The target is MsrP, the catalytic subunit of a protein-methionine-sulfoxide reductase from Pseudomonadota.

Target sequence: MYIKTDKTLPASEITDPAIFSRRRQIIKTLIAGAATFATTSAIAKEQAFSGNTAANLLPTPAELVENYNNYYEFSVDKAKIKTLAQAFNTDPWSVEVTGEVEKPGRFALDSILSRFPSEERIYRFRCVEAWSMVVPWQGFELRRLLNWVKPLSSAKFVKFTSVLSPEAMPMQKANAVLSWPYVEALRLDEAMHALTILATGIYGEPLPKQNGAPLRLVVPWKYGFKSIKAIVKIELLSHAPRTSWNLYAPEQYGFYANVNPLVPHPRWSQSSEHLLGSDLFTPRRQTEAFNGYGEHVAAMYSGMDLRHFY

The starting design is a 66-residue minibinder: MKLTLEEALKILKENGGDADKFFIDVQKKYKMSGLDIMDFLYSYYPPPGLSDQLEKLKEVYKKQNQ

Computed backbone of the complex, before any changes:
Amino acid sequence: MYIKTDKTLPASEITDPAIFSRRRQIIKTLIAGAATFATTSAIAKEQAFSGNTAANLLPTPAELVENYNNYYEFSVDKAKIKTLAQAFNTDPWSVEVTGEVEKPGRFALDSILSRFPSEERIYRFRCVEAWSMVVPWQGFELRRLLNWVKPLSSAKFVKFTSVLSPEAMPMQKANAVLSWPYVEALRLDEAMHALTILATGIYGEPLPKQNGAPLRLVVPWKYGFKSIKAIVKIELLSHAPRTSWNLYAPEQYGFYANVNPLVPHPRWSQSSEHLLGSDLFTPRRQTEAFNGYGEHVAAMYSGMDLRHFY
Amino acid sequence: MKLTLEEALKILKENGGDADKFFIDVQKKYKMSGLDIMDFLYSYYPPPGLSDQLEKLKEVYKKQNQ
Repeated sequence: MYIKTDKTLPASEITDPAIFSRRRQIIKTLIAGAATFATTSAIAKEQAFSGNTAANLLPTPAELVENYNNYYEFSVDKAKIKTLAQAFNTDPWSVEVTGEVEKPGRFALDSILSRFPSEERIYRFRCVEAWSMVVPWQGFELRRLLNWVKPLSSAKFVKFTSVLSPEAMPMQKANAVLSWPYVEALRLDEAMHALTILATGIYGEPLPKQNGAPLRLVVPWKYGFKSIKAIVKIELLSHAPRTSWNLYAPEQYGFYANVNPLVPHPRWSQSSEHLLGSDLFTPRRQTEAFNGYGEHVAAMYSGMDLRHFY
Repeated sequence: MKLTLEEALKILKENGGDADKFFIDVQKKYKMSGLDIMDFLYSYYPPPGLSDQLEKLKEVYKKQNQ
């Protein structure tokens, strides 16, 4: 099975950028009329609050995002993942928090969601395979959960572990593709960043199973393999843990996995990307450093050789 | 023992074009990791992705069975 780009997208599945931009502009005009001196501050506060969604981002049609997935626990065939994932049970769900924290525990997902209200974040998503899309996530900032469990001063990294469910995940049962369960990690400052969220939905709906239900990490300035799915454990550590892709191929998949057009994959360039939903004749997009979020995140990497720390 | 394109197409044919069974069989027969198999596929069909490489291999399989 292969992905065919749909040359004609239904208007009902695409947010009209003109209407979305006009609505935001009208709101800003009304606020400016009340307090001119706060215009720049209000704009900056709104952008920080909304998680830095660009006013011009047009969400990828839901059908494409829901049917074009990398989820190797189920299948290496993107076309089979949605169907196979339906047998996977996501309820009840809990998340274990351990490690260098004052308040470790196992928390029911319903308790987490009642404590941390979701908000919409429209983010660019860039796969290391040189695909891209724009996803309207529903979720909450990871730092809210981390602050609630109170990291110790020794905490430097956050490790995430996906579910081990071989009865529902055929490639886990076969011990194929990778060593399971899937593991990813962030440096603590990356995990505390306002852009880092735990997603529970897309397009205003609960997160589909094939998209990482019930709880997925989203780090929009990093390649998609950092956005670990179906999280059951969050562990704060004093040292960098080994991660699933980095352990097996450190020359191909770095720990940081920051989108960087100047650092190619050994097999292909990262300088451009194919926007999901475009046809074979549409020119590739030029890839931006940090997936276009450099203004918000680049300072975290000051003094680092980003070719070495990829 | 080194996987060739001819052997890969044979294994895919024996599995009726099923990509998951292909991966499992290649790992067992050639003692290749999932990454080794991905690297093999990428050497013939570079980006945009692993699933696209498997789709291209499936199309070769279909052509040979016409």

The site consists largely of target loops, including those around V76, V177 and R267. Replacements are made in the binder, and residues numbered above 66 belong to the target. All structures and effects here are computed, and none has been confirmed by experiment.

The first variant changes D to E at position 20, S to N at 51 and E to D at 55. Binder D20 forms a salt bridge with target K80 and hydrogen bonds with S75 and the V76 backbone. S51 lies against K78, and E55 is near the like-charged D77. Predicted binding is greatly reduced, with no reliable pose. A longer side chain may fit position 20 poorly, though any of the replacements could be responsible.

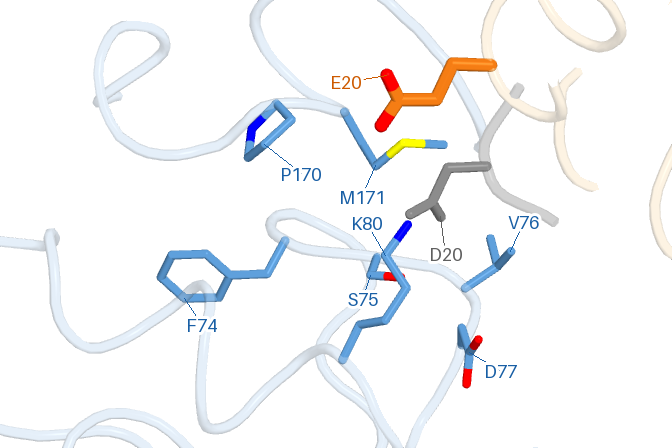
D to E at position 20, overlaid on the earlier pose near S75, V76 and K80, with the old side chain gray, the new orange and target residues blue. Only one of the repeated predictions is pictured each time, with dashes for its possible hydrogen bonds; some don't hold up in repeat predictions, and the text doesn't count them.

The next variant has D to I at position 18 and Q to F at 27. D18 pairs with target K80, while Q27 touches A176 and hydrogen-bonds to the V177 backbone. Predicted binding is sharply reduced. The pose is uncertain, but neither hydrophobic side chain could supply those polar interactions.

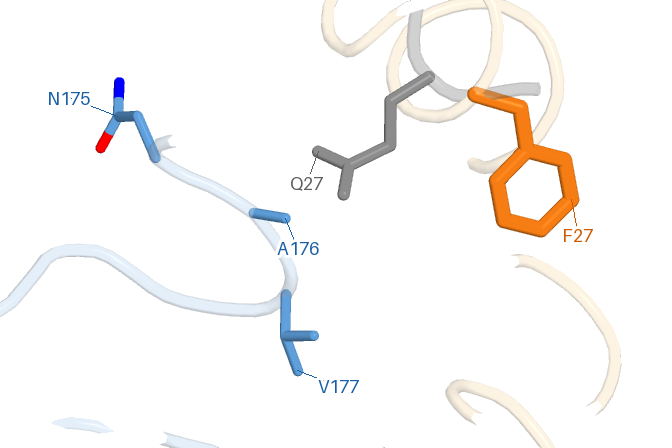
Q to F at position 27, overlaid on the earlier pose near target N175, A176 and V177.

S to A at position 51, against target K78, is paired with D to E at 52, which grazes Y68 and W131. These conservative replacements reduce predicted binding and leave no dependable pose to explain why.

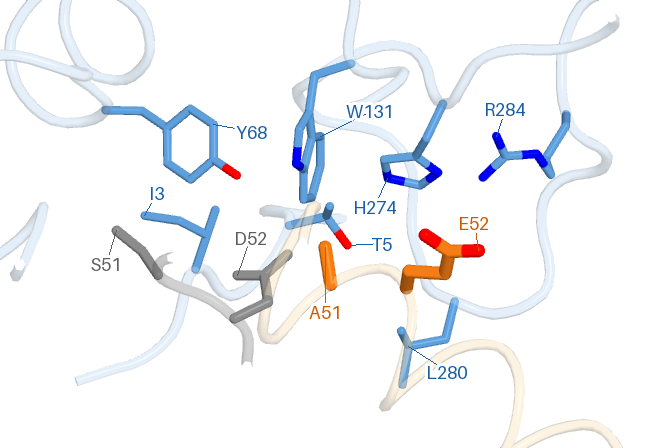
S to A at position 51 and D to E at 52, overlaid on the earlier pose near target Y68, W131 and R284.

Another variant combines D to Y at position 18, F to Y at 23 and S to A at 51. The original residues meet target K80, V76 and K78, respectively. Predicted binding is much reduced, and the binder cannot be placed confidently. Losing the charge opposite K80 may contribute.

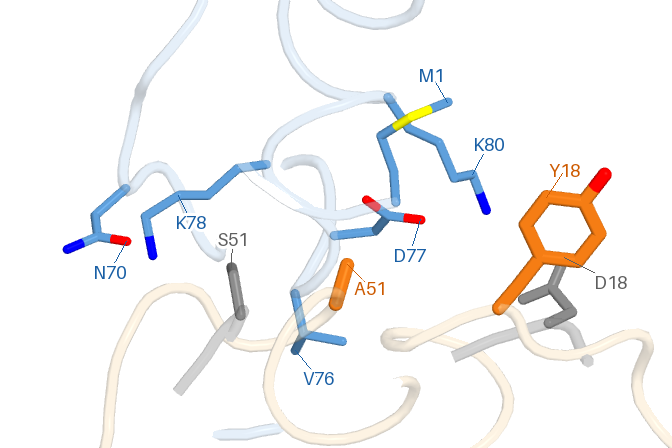
D to Y at position 18 and S to A at 51, overlaid on the earlier pose near target K78 and K80.

D to Q at position 39 replaces a residue that hydrogen-bonds to target Q252 and forms a salt bridge with R267. Predicted binding is reduced. Although the pose is unresolved, this single replacement suggests that R267 favors a negative partner over a longer, neutral amide.

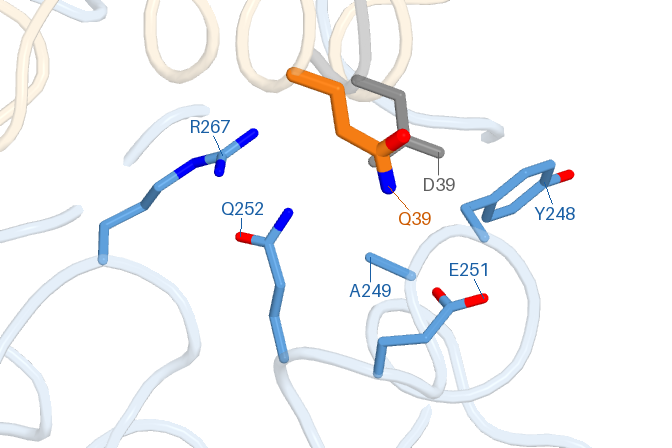
D to Q at position 39, with target Q252 and R267.

D to N at position 20, facing target S75 and K80, comes with L to V at 50, against Y72. The result is greatly reduced predicted binding and no trustworthy pose. Asparagine keeps aspartate's shape but loses its charge, while valine has less reach than leucine. Either could matter.

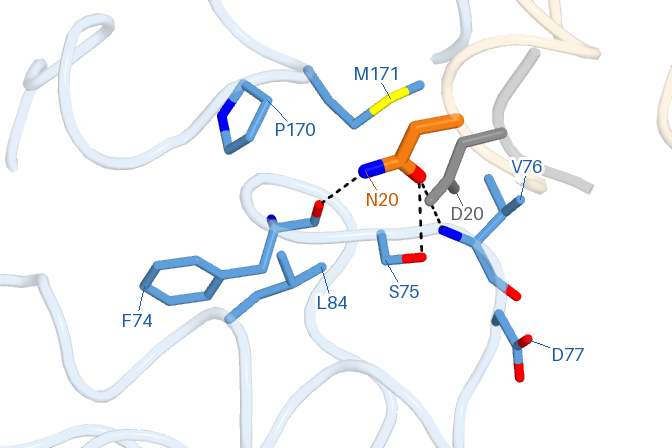
D to N at position 20, with target S75, V76 and M171.

The following variant makes F to V at position 23, Q to R at 27 and G to H at 49. F23 rests on target V76, Q27 bonds to the V177 backbone, and G49 skims E129 and W131. Predicted binding is reduced, with the placement uncertain. Lost hydrophobic bulk at 23 is one possible cause.

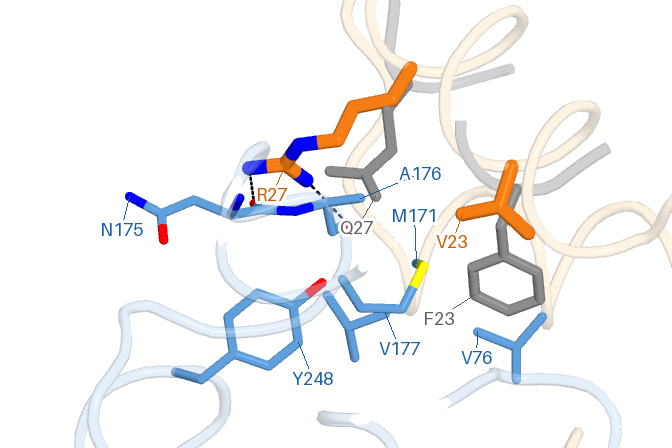
Q to R at position 27 and F to V at 23, with target V76, A176 and V177.

D to L at position 20 and S to D at 51 alter the residues facing target K80 and K78. Predicted binding is strongly reduced, and no convincing pose emerges. Leucine cannot reproduce the hydrogen bonds or salt bridge of D20, though its effect is not isolated.

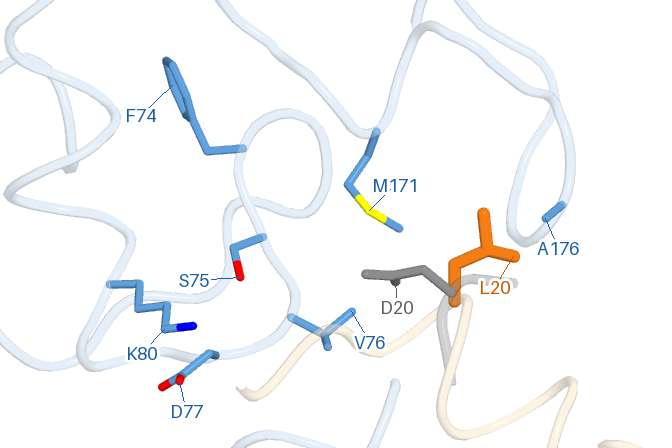
D to L at position 20, with target S75, V76 and K80.

Next come A to Q at position 19, which only brushes target V76 and D77, and P to K at 47, a loop residue against W268. Predicted binding is greatly improved. Q19 reaches D77, K47 has no stable contact, and the pose shifts. F23 now meets V177, the backbones of G34 and L35 bond to Y248, and K58 loses its salt bridge with D77. The gain may reflect this reseating, to which either replacement could contribute. Both are kept in the best design so far.

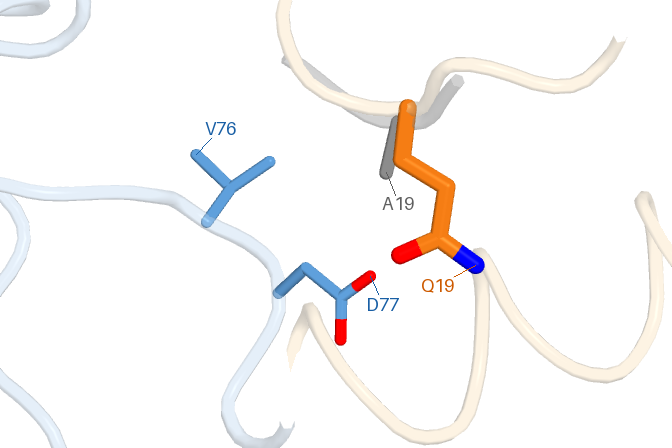
A to Q at position 19, with target V76 and D77.

On this background, Q to N at position 19, against target D77, accompanies G to N at 49, at the fringe of E129 and W268. Predicted binding is reduced. N19 hydrogen-bonds to D77 and N49 to Y68, but F23 leaves V177 and I24 leaves M171. The new bonds apparently do not repay the lost hydrophobic packing.

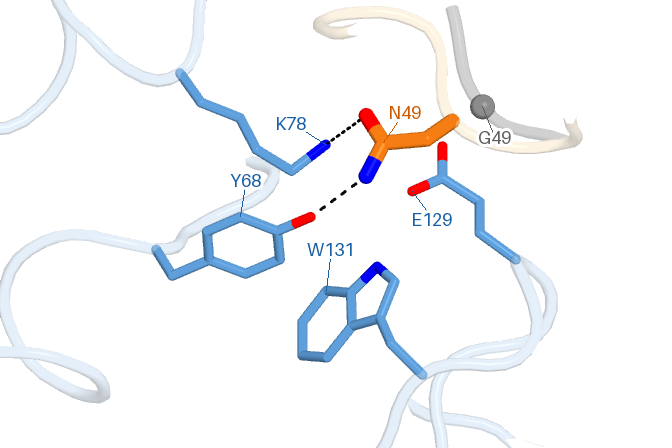
G to N at position 49, with target Y68, E129 and W131.

Another variant carries D to E at position 20, G to V at 34 and Y to F at 42. D20 still pairs with target K80, the G34 backbone bonds to Y248, and Y42 bonds to the R267 backbone. Predicted binding is greatly reduced, without a credible pose. Crowding at 20 or 34 and loss of the tyrosine hydroxyl are all plausible causes.

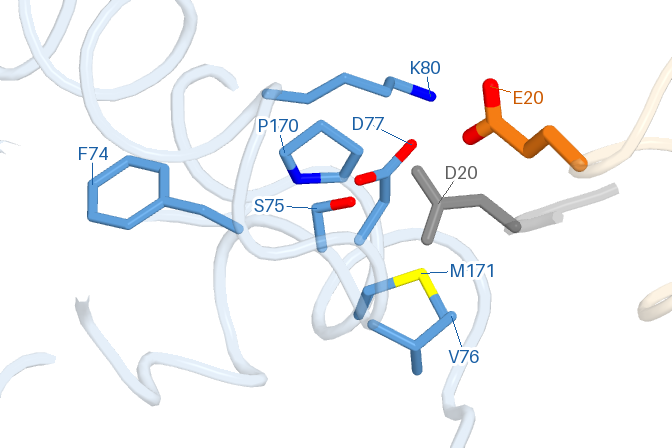
D to E at position 20, overlaid on the earlier pose near target S75, V76 and K80.

Y to F at position 45 changes a loop residue with no lasting target contact. Predicted binding is improved, and the replacement is carried forward. F45 makes no lasting contact either, so the interface offers no explanation.

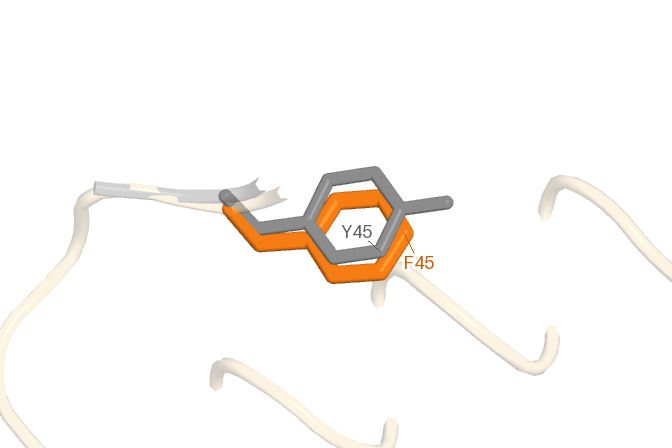
Y to F at position 45, with no target residue close enough to draw.

L to Y at position 35, against target Y248 and A249, is combined with P to K at 48, against E129 and W268. Together they reduce predicted binding. Y35 contacts A249 and Q252 but not Y248, while K48 approaches the positive R284. Charge repulsion may contribute.

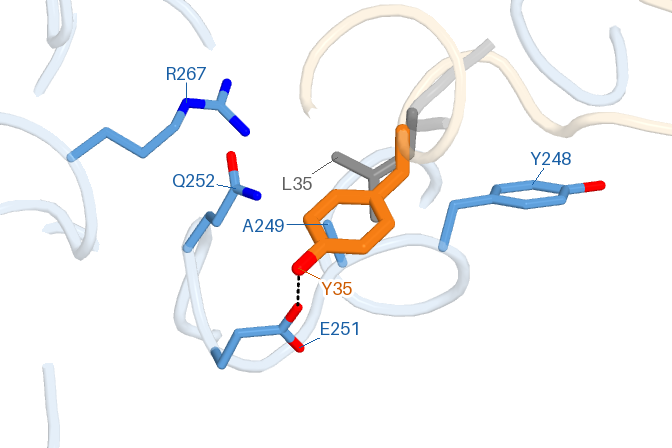
L to Y at position 35, with target Y248, A249 and Q252.

Q to E at position 27 and D to H at 39 replace the partners of the target's V177 backbone and R267. Predicted binding is sharply reduced. E27 loses the backbone bond, perhaps because glutamate cannot donate one. H39 hydrogen-bonds to Q252 and R267 but forms no salt bridge, so the loss may come from either position.

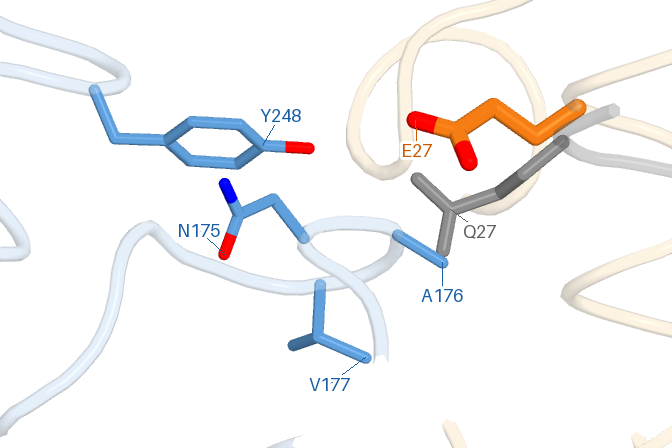
Q to E at position 27, with target N175, A176 and V177.

L to Y at position 35 returns, with M to E at 38 and K to A at 56. L35 touches target Y248 and A249, M38 touches W245, and K56 has no regular partner. Predicted binding is improved, and all three enter the best design so far. Y35 retains the contacts of leucine, and A56 stays clear of the target. E38 hydrogen-bonds to Y248 and forms a salt bridge with R267, a plausible but unisolated source of the gain.

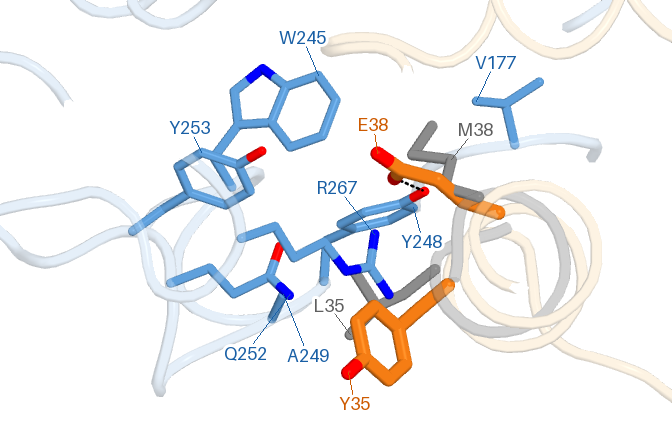
L to Y at position 35 and M to E at 38, with target Y248, A249 and R267.

Y to F at position 35 removes the hydroxyl from the ring lying on target Y248 and A249. Predicted binding is greatly reduced. F35 contacts Y248 and Q252, while E38 disengages from Y248 and Q27 from A176. The hydroxyl has no identified target partner, so it may act indirectly by positioning the ring and its neighbors.

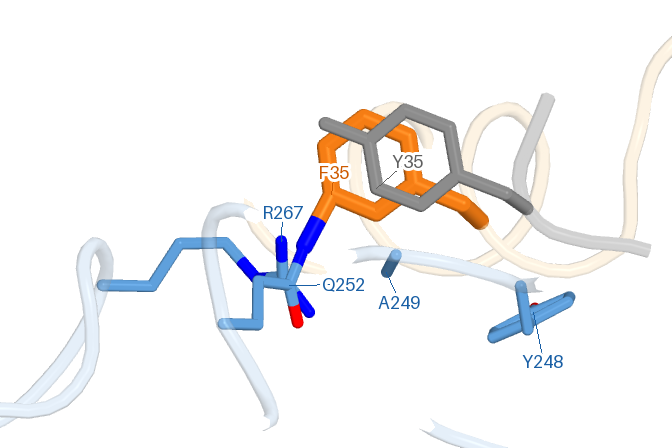
Y to F at position 35, with target Y248, A249 and Q252.

F to L at position 23 shrinks the side chain against target V177. Predicted binding is reduced. L23 meets V76 instead, and although D52 gains a salt bridge with K78, I24 leaves M171 and Q27 loses its bond to V177. The larger ring probably helps seat this helix.

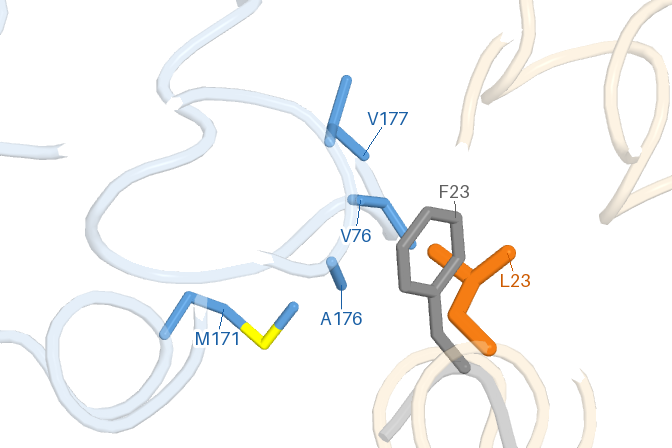
F to L at position 23, with target V76, M171 and V177.

The best design overall carries Q19, Y35, E38, F45, K47 and A56. It has a confidently modeled interface and greatly improved predicted binding relative to the start.

Final sequence: MKLTLEEALKILKENGGDQDKFFIDVQKKYKMSGYDIEDFLYSYFPKPGLSDQLEALKEVYKKQNQ

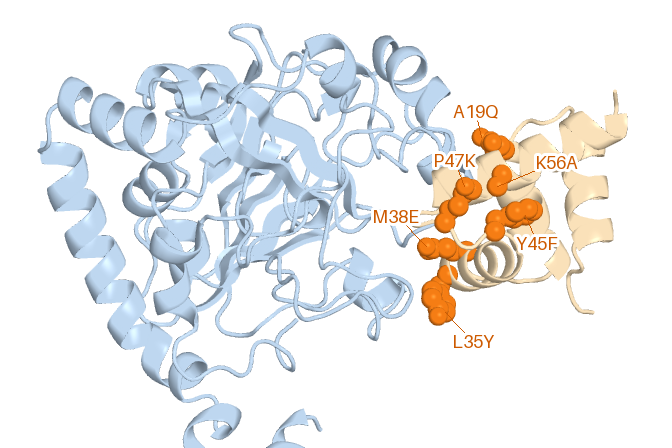
The final complex, with the target pale blue, the binder pale orange and replaced side chains as orange spheres.

The predictions favor a binder that meets the target's positive charges with acids: D18 and D20 opposite K80, and E38 and D39 opposite R267. They also favor hydrophobic packing by F23 on V177, I24 on M171 and A174, and L50 on Y72 and V76. Polar side chains at Q27, Y42 and S51 bond to the target's loop backbones. Alongside E38, position 35 prefers tyrosine to phenylalanine against Y248. Q19 and K47 are supported only as a pair, and F45 helps without a steady contact.

The clearest replacements to avoid are glutamine at 39, leucine at 23 and phenylalanine at 35. Every variant that alters D20 or Q27 also has reduced predicted binding, though always alongside other changes. At this site, the predictions favor preserving the existing packing and charge pairs over trading them for new polar contacts.